The target is a rubrerythrin diiron-binding domain-containing protein from Eubacteriales.

Target sequence: MDNNHQIIITKRDRLLRAWENSMELVRDFQNYAQETQDDNNISKVFADYAKEEGTHASKFRELLHECQDKIIGQPYTTEL

Starting minibinder sequence: GLAELRRKIREALEAQRRGASVSEVRRLTREAILLARRLQAVASQGEYFRISRLYTKFLFEVYSPPFMARVFQ

Backbone model:
């Protein structure tokens, strides 16, 4: 059972992953918008979606910050 | 492993403090993010948590609201 067993994936870890993924997509979509300027429809979709992903990133950051405030100083304590 | 992650984190934060470009700071940040993800993929339960805490602190420091706004604009 070594392929995908993760004993604890907390909502903090899920929010962290969501935040970092959203930040990466902002960068990717900004680049893709520039790389596809020969097609205004496609380029505009990427540019618009980069802005939407920025909103997602900001919200996930906010939620993560709130989550950490509630779990201040809590160590990893799951017993086997 | 974790020592290398700490070095990459320090490099990114030092670049930010020096006033390096948004692109340079983001490049160094991505390198640290990818390393952290690789380490967590093979980490023990305790090491996973330690990396997550270190990584979270890093992201809050480098992806401050003003810096995120610069990235989005």
């Amino acid at each position: 059972m070594d392929n995908n067993h993760q004993i604890i994936i907390t909502k903090r870890d899920r929010l962290l992953r969501a935040w970092e993924n959203s930040m990466e997509l902002v960068r990717d979509f900004q680049n893709y918008a520039q790389e596809t300027q020969d097609d205004n429809n496609i380029s505009k979709v990427f540019a618009d979606y980069a802005k939407e992903e920025g909103t997602h990133a900001s919200k996930f950051r906010e939620l993560l910050h709130e989550c950490q405030d509630k779990i201040i100083g809590q160590p990893y304590t799951t017993e086997l | 492993g974790l020592a290398e992650l700490r070095r990459k984190i320090r490099e990114a934060l030092e670049a930010q403090r020096r006033g390096a470009s948004v692109s340079e700071v983001r490049r160094l940040t991505r390198e640290a993010i990818l390393l952290a993800r690789r380490l967590q993929a093979v980490a023990s339960q305790g090491e996973y948590f330690r990396i997550s805490r270190l990584y979270t602190k890093f992201l809050f420091e480098v992806y401050s609201p003003p810096f995120m706004a610069r990235v989005f604009q």

All structures and binding outcomes here are a computer model's predictions, not measurements.

Problem. With the starting design as the reference, is the Y48S mutant worth pursuing for predicted binding?

Solution. No, it is predicted to bind far worse. Binder Tyr48, in helix 3, only grazes target Asp13, yet with serine there the model cannot place the binder reliably. So light a contact does not explain the loss, though the large ring may supply packing that serine cannot.

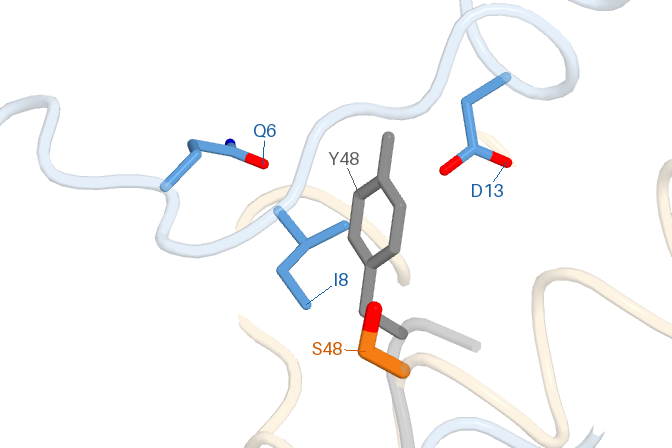
Y48S laid onto the reference pose, with the old side chain gray, the new one orange, and target Gln6, Ile8 and Asp13 blue. Here and below, any dashes link polar atoms that lie close in one sampled model; a bond that most other predictions lack is treated as absent in the text.

Problem. Is L59M a predicted upgrade over the reference for binding?

Solution. Yes, it is a large predicted upgrade, and this mutant becomes the reference. In binder helix 3, Leu59 rests against target Trp19 and Glu20, while methionine also reaches target Leu16. Elsewhere, binder Gln45 gains a hydrogen bond to the backbone of target Ile8, and binder Phe60 leaves target Gln68. The longer, flexible side chain probably fits this largely nonpolar patch better.

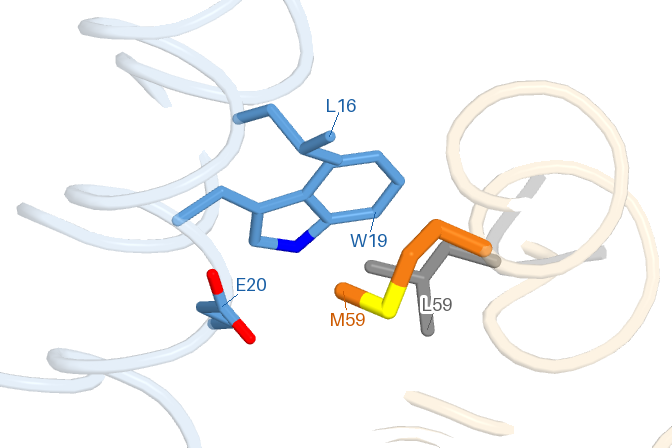
L59M beside target Leu16, Trp19 and Glu20.

Problem. True or false: compared with the reference, F72Y changes predicted binding very little.

Solution. False; predicted binding deteriorates. Phe72, in binder helix 4, lies against target Met23, Val26 and Gly54. Tyrosine loses the Met23 contact, and binder Pro65 and Met68 also shed some packing. The added hydroxyl may be a poor match for this nonpolar surface and shift the helix.

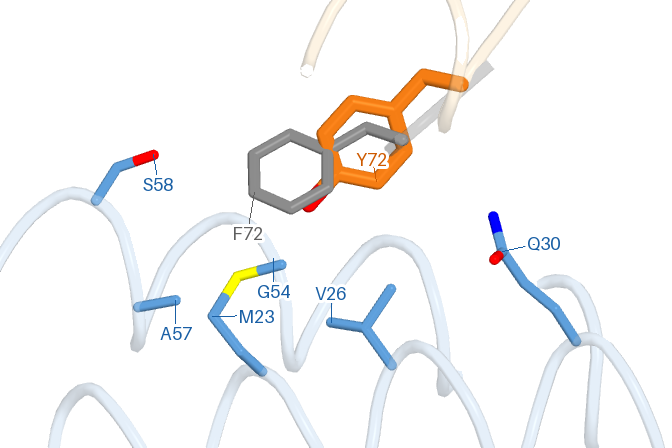
F72Y with target residues including Met23, Val26 and Gly54.

Problem. Is the S23D mutant predicted to bind the target more strongly?

Solution. Yes, stronger binding is predicted, and S23D joins L59M in the reference. Ser23, in binder helix 2, has no lasting contact with the target, whereas aspartate forms a salt bridge with target Arg27. Binder Arg26 also gains salt bridges to target Glu24 and Asp28, although it and binder Arg37 give up hydrogen bonds. A negative charge plausibly helps this arginine-rich helix settle beside the target's own arginine.

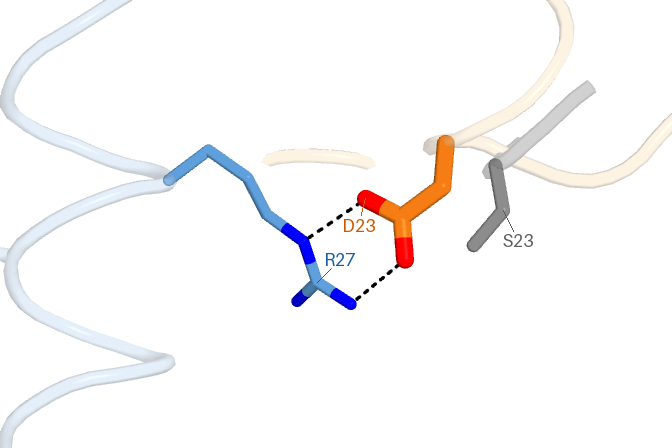
S23D beside target Arg27.

Problem. Is the R53D mutant worth pursuing for predicted binding?

Solution. Not for binding; the prediction is essentially unchanged, and the reference stays. Arg53, in binder helix 3, only brushes target Glu79. Aspartate makes a salt bridge with target Arg12 and touches target Thr78, while binder Met68 loses contact with target Trp19. The new charge pair may gain little over the interactions both groups could make with water.

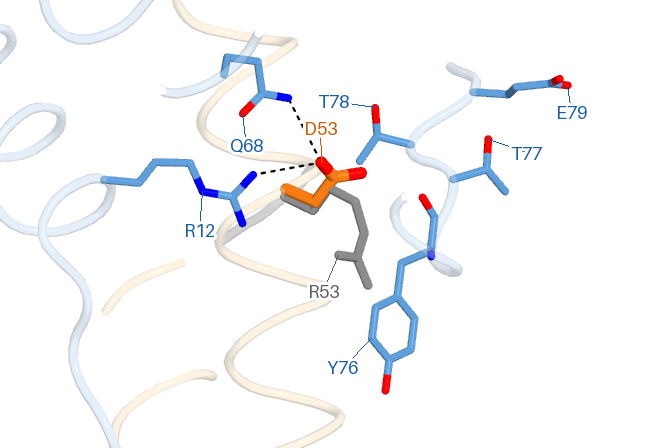
R53D with target residues including Arg12, Thr78 and Glu79.

Problem. Is Y55T an upgrade over the reference in modelled binding?

Solution. Yes, the model rates it an upgrade, and the replacement is carried forward. Tyr55, in binder helix 3, contacts target Leu16 and hydrogen-bonds to target Glu20; threonine keeps only the Leu16 contact. Binder Arg26 trades its bonds to target Glu24 for a hydrogen bond to target Gln30. Target Arg27 loses its salt bridge with binder Asp23 and now lies near the like charges of binder Arg26 and Arg30. These contacts do not explain the gain, but a smaller side chain may relieve crowding.

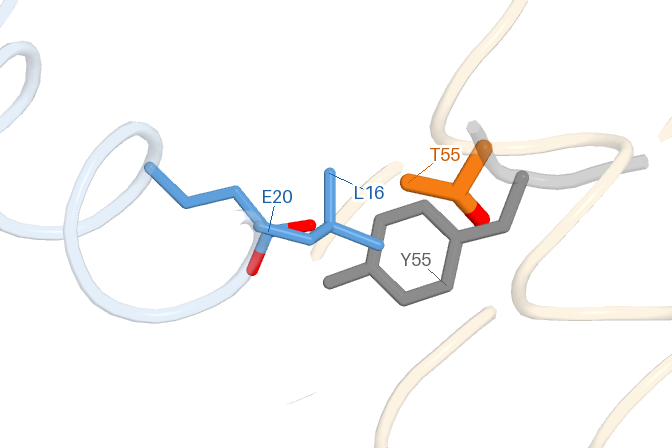
Y55T beside target Leu16 and Glu20.

Problem. True or false: M59Y makes little difference to the reference's computed binding.

Solution. True, computed binding is about the same, so methionine stays. Tyrosine at binder position 59 keeps the contacts with target Leu16, Trp19 and Glu20 and adds target Met23. The salt bridge from binder Asp23 to target Arg27 also returns. The patch appears to accept a long aromatic side chain as readily as methionine.

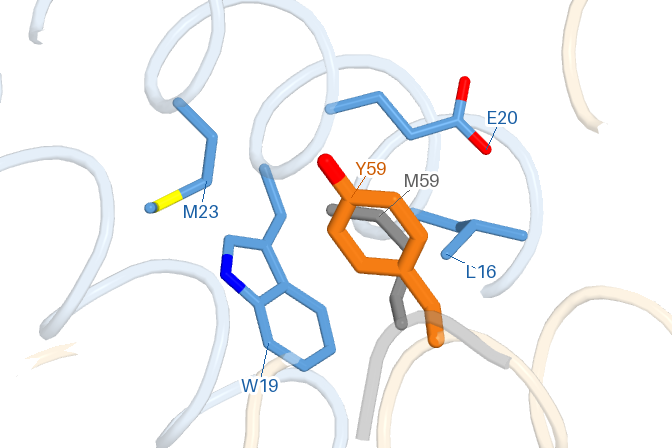
M59Y among target Leu16, Trp19, Glu20 and Met23.

Problem. Is the F60Y mutant expected to bind more strongly than the reference?

Solution. No, its predicted binding is comparable. Phe60, in binder helix 3, sits against target Trp19, Arg61, Leu64 and His65. Tyrosine gives up Leu64 but hydrogen-bonds to the target backbone at Arg61 and His65. The new polar bonds may simply balance the cost of taking a hydroxyl out of water.

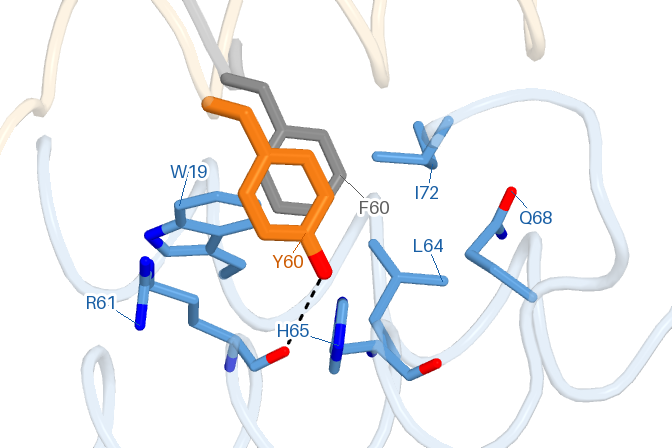
F60Y with target residues including Trp19, Arg61, Leu64 and His65.

Problem. Does predicted binding make the R53V mutant worth pursuing?

Solution. No, predicted binding hardly moves. In this reference, binder Arg53 makes only glancing contact with target Leu80. Valine leans on target Tyr76 instead, while binder Phe49 loses contact with target Thr10. Exchanging contacts near the ends of the target chain seems to matter little here.

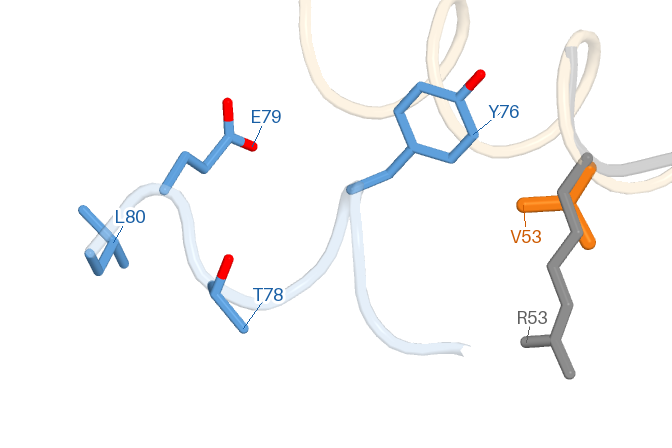
R53V near target Tyr76, Thr78, Glu79 and Leu80.

Problem. Is F60L a predicted binding upgrade over the reference?

Solution. No, it is a large predicted downgrade. Leucine at binder position 60 keeps target Trp19, Arg61 and His65, loses target Leu64, and adds a hydrogen bond from its own backbone to Arg61. Binder Tyr63, Pro65 and Met68 even gain packing. Tyrosine lost Leu64 without penalty, so the contacts do not account for the drop; leucine's branched shape may fit poorly.

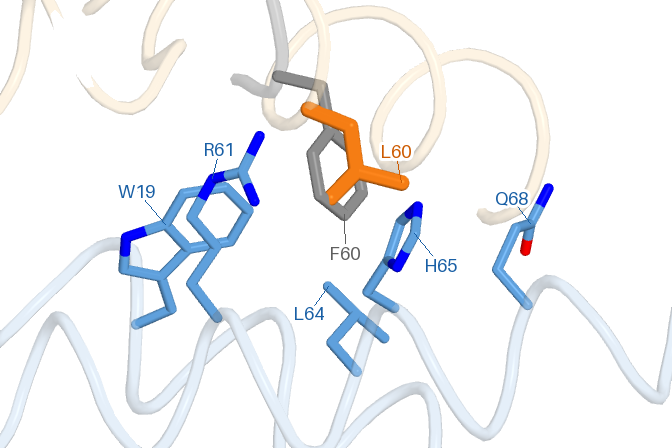
F60L among target Trp19, Arg61, Leu64, His65 and Gln68.

Problem. True or false: Y63W leaves predicted binding close to that of the reference.

Solution. False; the mutant is predicted to bind worse. Tyr63, in the binder loop between helices 3 and 4, touches target Met23, and its backbone hydrogen-bonds to target Arg61. Tryptophan retains both and adds target Trp19, with extra packing from binder helix 4. The contacts alone do not explain the decline, but the bulkier ring may strain the loop.

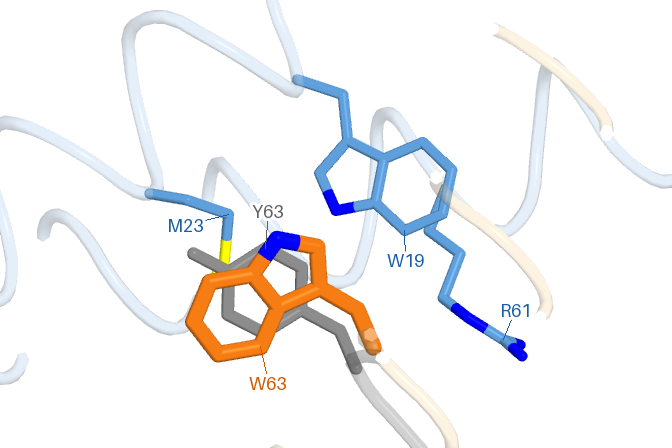
Y63W beside target Trp19, Met23 and Arg61.

Problem. Is the M59L mutant predicted to bind the target more tightly?

Solution. No, it is predicted to bind more weakly. Restoring leucine at binder position 59 preserves the contacts with target Leu16, Trp19 and Glu20, and binder Asp23 and Arg26 regain salt bridges. Methionine thus outranks leucine in both backgrounds. Since their partners are the same here, its advantage probably lies in how closely it fits them.

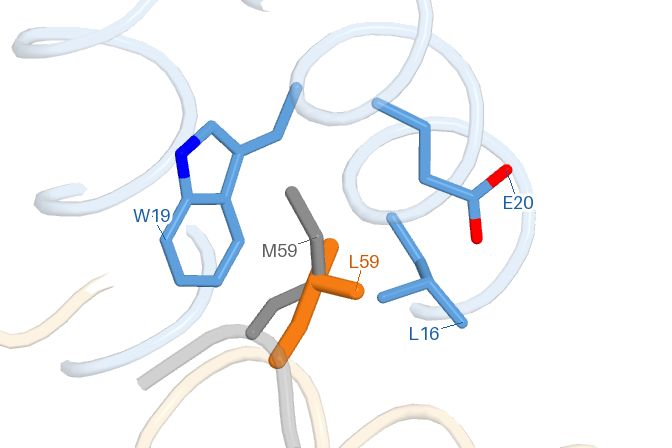
M59L against target Leu16, Trp19 and Glu20.

Problem. Is the F72W mutant worth pursuing for modelled binding?

Solution. Not for binding, which is modelled as about the same. Binder Phe72 now lies on target Val26, Lys51 and Gly54, and tryptophan extends this footprint to target Ala50. The site appears to have room for a larger ring, which suggests that tyrosine's earlier trouble comes from its hydroxyl more than its size.

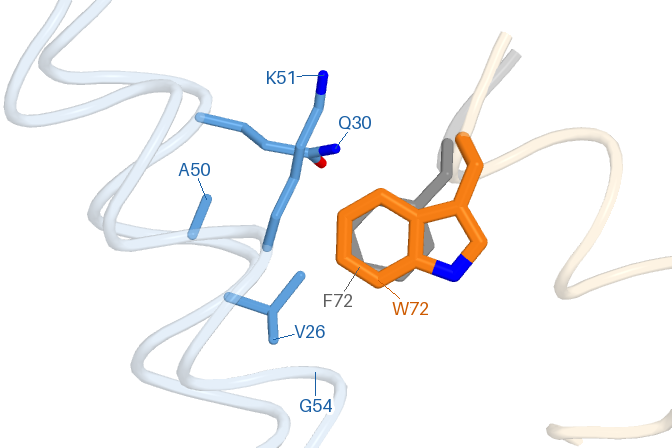
F72W among target Val26, Gln30, Ala50, Lys51 and Gly54.

Problem. Is Y48V an upgrade over the reference for computed binding?

Solution. No, it is computed to be a downgrade. In this reference, binder Tyr48 spans target Ile7 and Ile9, in a loop near the target's N-terminus. Valine reaches only Ile7, and binder Phe49 slips off target Thr10. Together with the serine mutant, this suggests that the position needs a large side chain to cover the nonpolar loop residues.

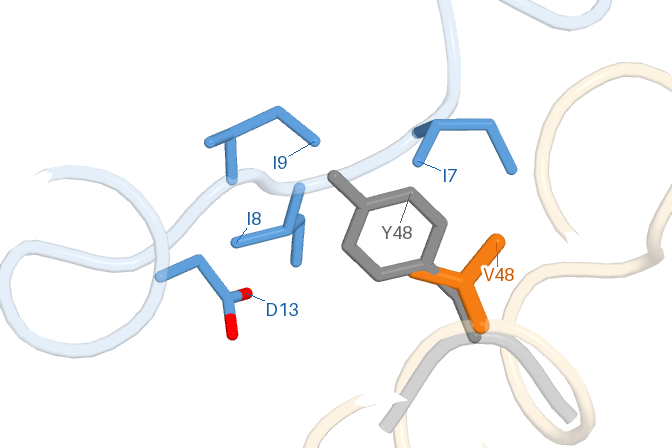
Y48V beside target Ile7, Ile8, Ile9 and Asp13.

Problem. True or false: compared with the reference, F49D has very little effect on predicted binding.

Solution. True, predicted binding stays level, and the replacement is not kept. Phe49, in binder helix 3, rests on target Thr10 and Leu80. Aspartate loses both and puts a negative charge near target Asp13. These unfavorable-looking changes do not explain the tie; the position may be exposed enough for water to screen the charges.

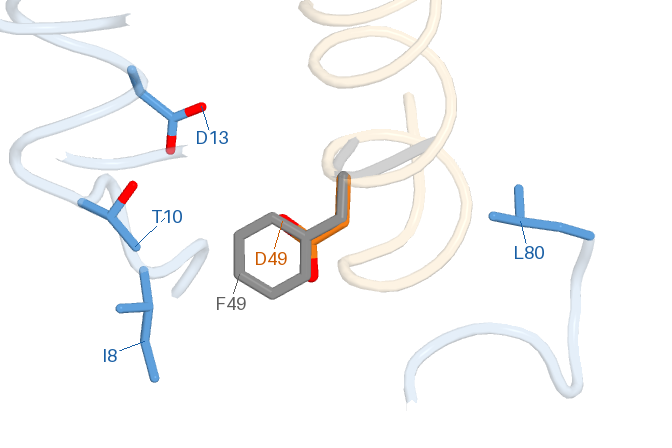
F49D near target Ile8, Thr10, Asp13 and Leu80.

Problem. Is the R37W mutant predicted to bind the target more strongly?

Solution. No, weaker binding is predicted. Arg37, in binder helix 2, forms a salt bridge with target Glu20 and a hydrogen bond with target Asn21, despite lying against target Arg17. Tryptophan touches the same residues and hydrogen-bonds to Glu20, but has no charge. The salt bridge seems to be worth more than relief from the neighboring positive charge.

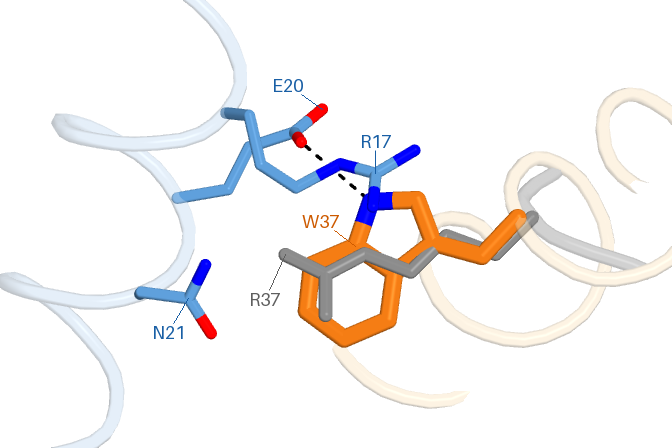
R37W beside target Arg17, Glu20 and Asn21.

Problem. On predicted binding, is the Y63G mutant worth pursuing?

Solution. No, it is predicted to bind far worse. Glycine removes the binder ring that lies against target Met23, and the model finds no dependable arrangement for the complex, so new contacts cannot be read. Lost packing and a floppier loop are both plausible causes. With tryptophan also worse, tyrosine appears to be near the preferred size.

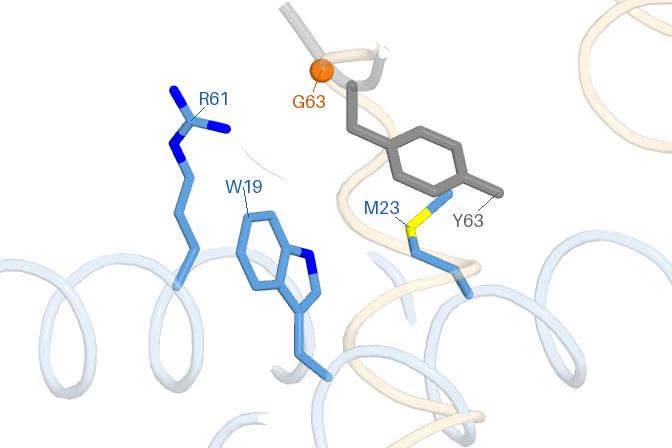
Y63G laid onto the reference pose, with target Trp19, Met23 and Arg61.

Problem. Is R53L a predicted upgrade over the reference for binding?

Solution. No, it is predicted to be a sideways move. At binder position 53, a faint contact with target Leu80 gives way to a faint one with target Arg12. Binder Thr56 gains a hydrogen bond to that arginine, while binder Phe49 loses target Thr10. Aspartate, valine and leucine all tie with arginine, so this position probably contributes little.

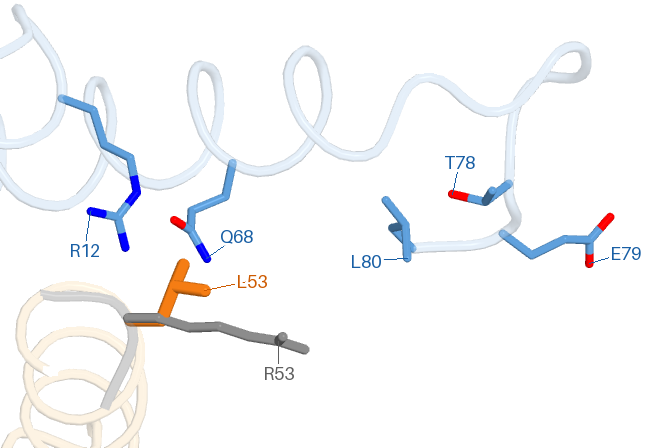
R53L with target residues including Arg12 and Leu80.

Problem. True or false: compared with the reference, F60T changes modelled binding very little.

Solution. True, modelled binding is comparable, and phenylalanine stays. Threonine at binder position 60 gives up target Trp19, Arg61 and Leu64, keeping only target His65, to which it also hydrogen-bonds. Both tolerated replacements here carry a hydroxyl and bond to His65, which leucine does not. That bond may offset lost packing, though the explanation is tentative.

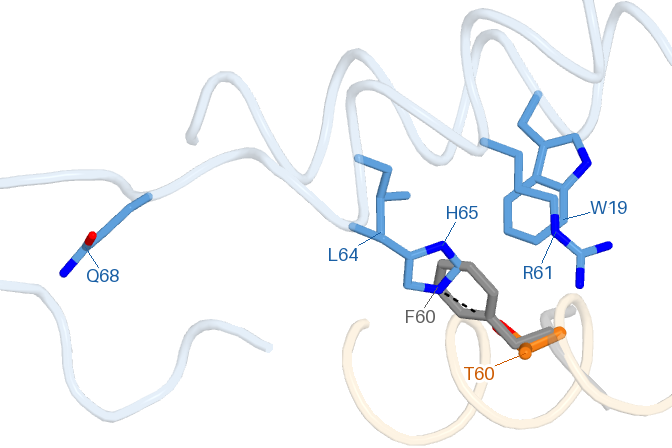
F60T among target Trp19, Arg61, Leu64, His65 and Gln68.

The best design overall carries L59M, S23D and Y55T. It is predicted to bind far better than the start, and its interface is modelled with confidence.

Final sequence: GLAELRRKIREALEAQRRGASVDEVRRLTREAILLARRLQAVASQGEYFRISRLTTKFMFEVYSPPFMARVFQ

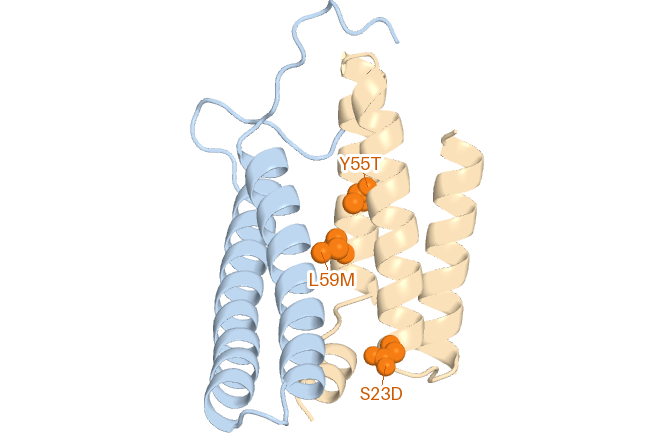
The whole final complex, with the target pale blue, the binder pale orange, and the side chains changed by S23D, Y55T and L59M as orange spheres.

The predictions favor a binder that covers the target's nonpolar stretch at Leu16, Trp19, Met23 and Val26 with side chains of suitable shape. On the binder, that means methionine or tyrosine at 59, the smaller threonine over tyrosine at 55, tyrosine at loop position 63, and phenylalanine or tryptophan at 72. They also favor the large ring of binder Tyr48 against target Ile7 and Ile9. Binder position 60, beside target His65, accepts phenylalanine or the hydroxyl-bearing tyrosine and threonine.

Along binder helix 2, the predictions favor complementary charge: Arg37 facing target Glu20, and Asp23 toward target Arg27, although the latter salt bridge is absent from the final model. Binder positions 49 and 53 appear tolerant of the replacements tried. The binder choices to avoid are small residues at 48, leucine at 59 or 60, glycine or tryptophan at 63, tyrosine at 72, and tryptophan at 37.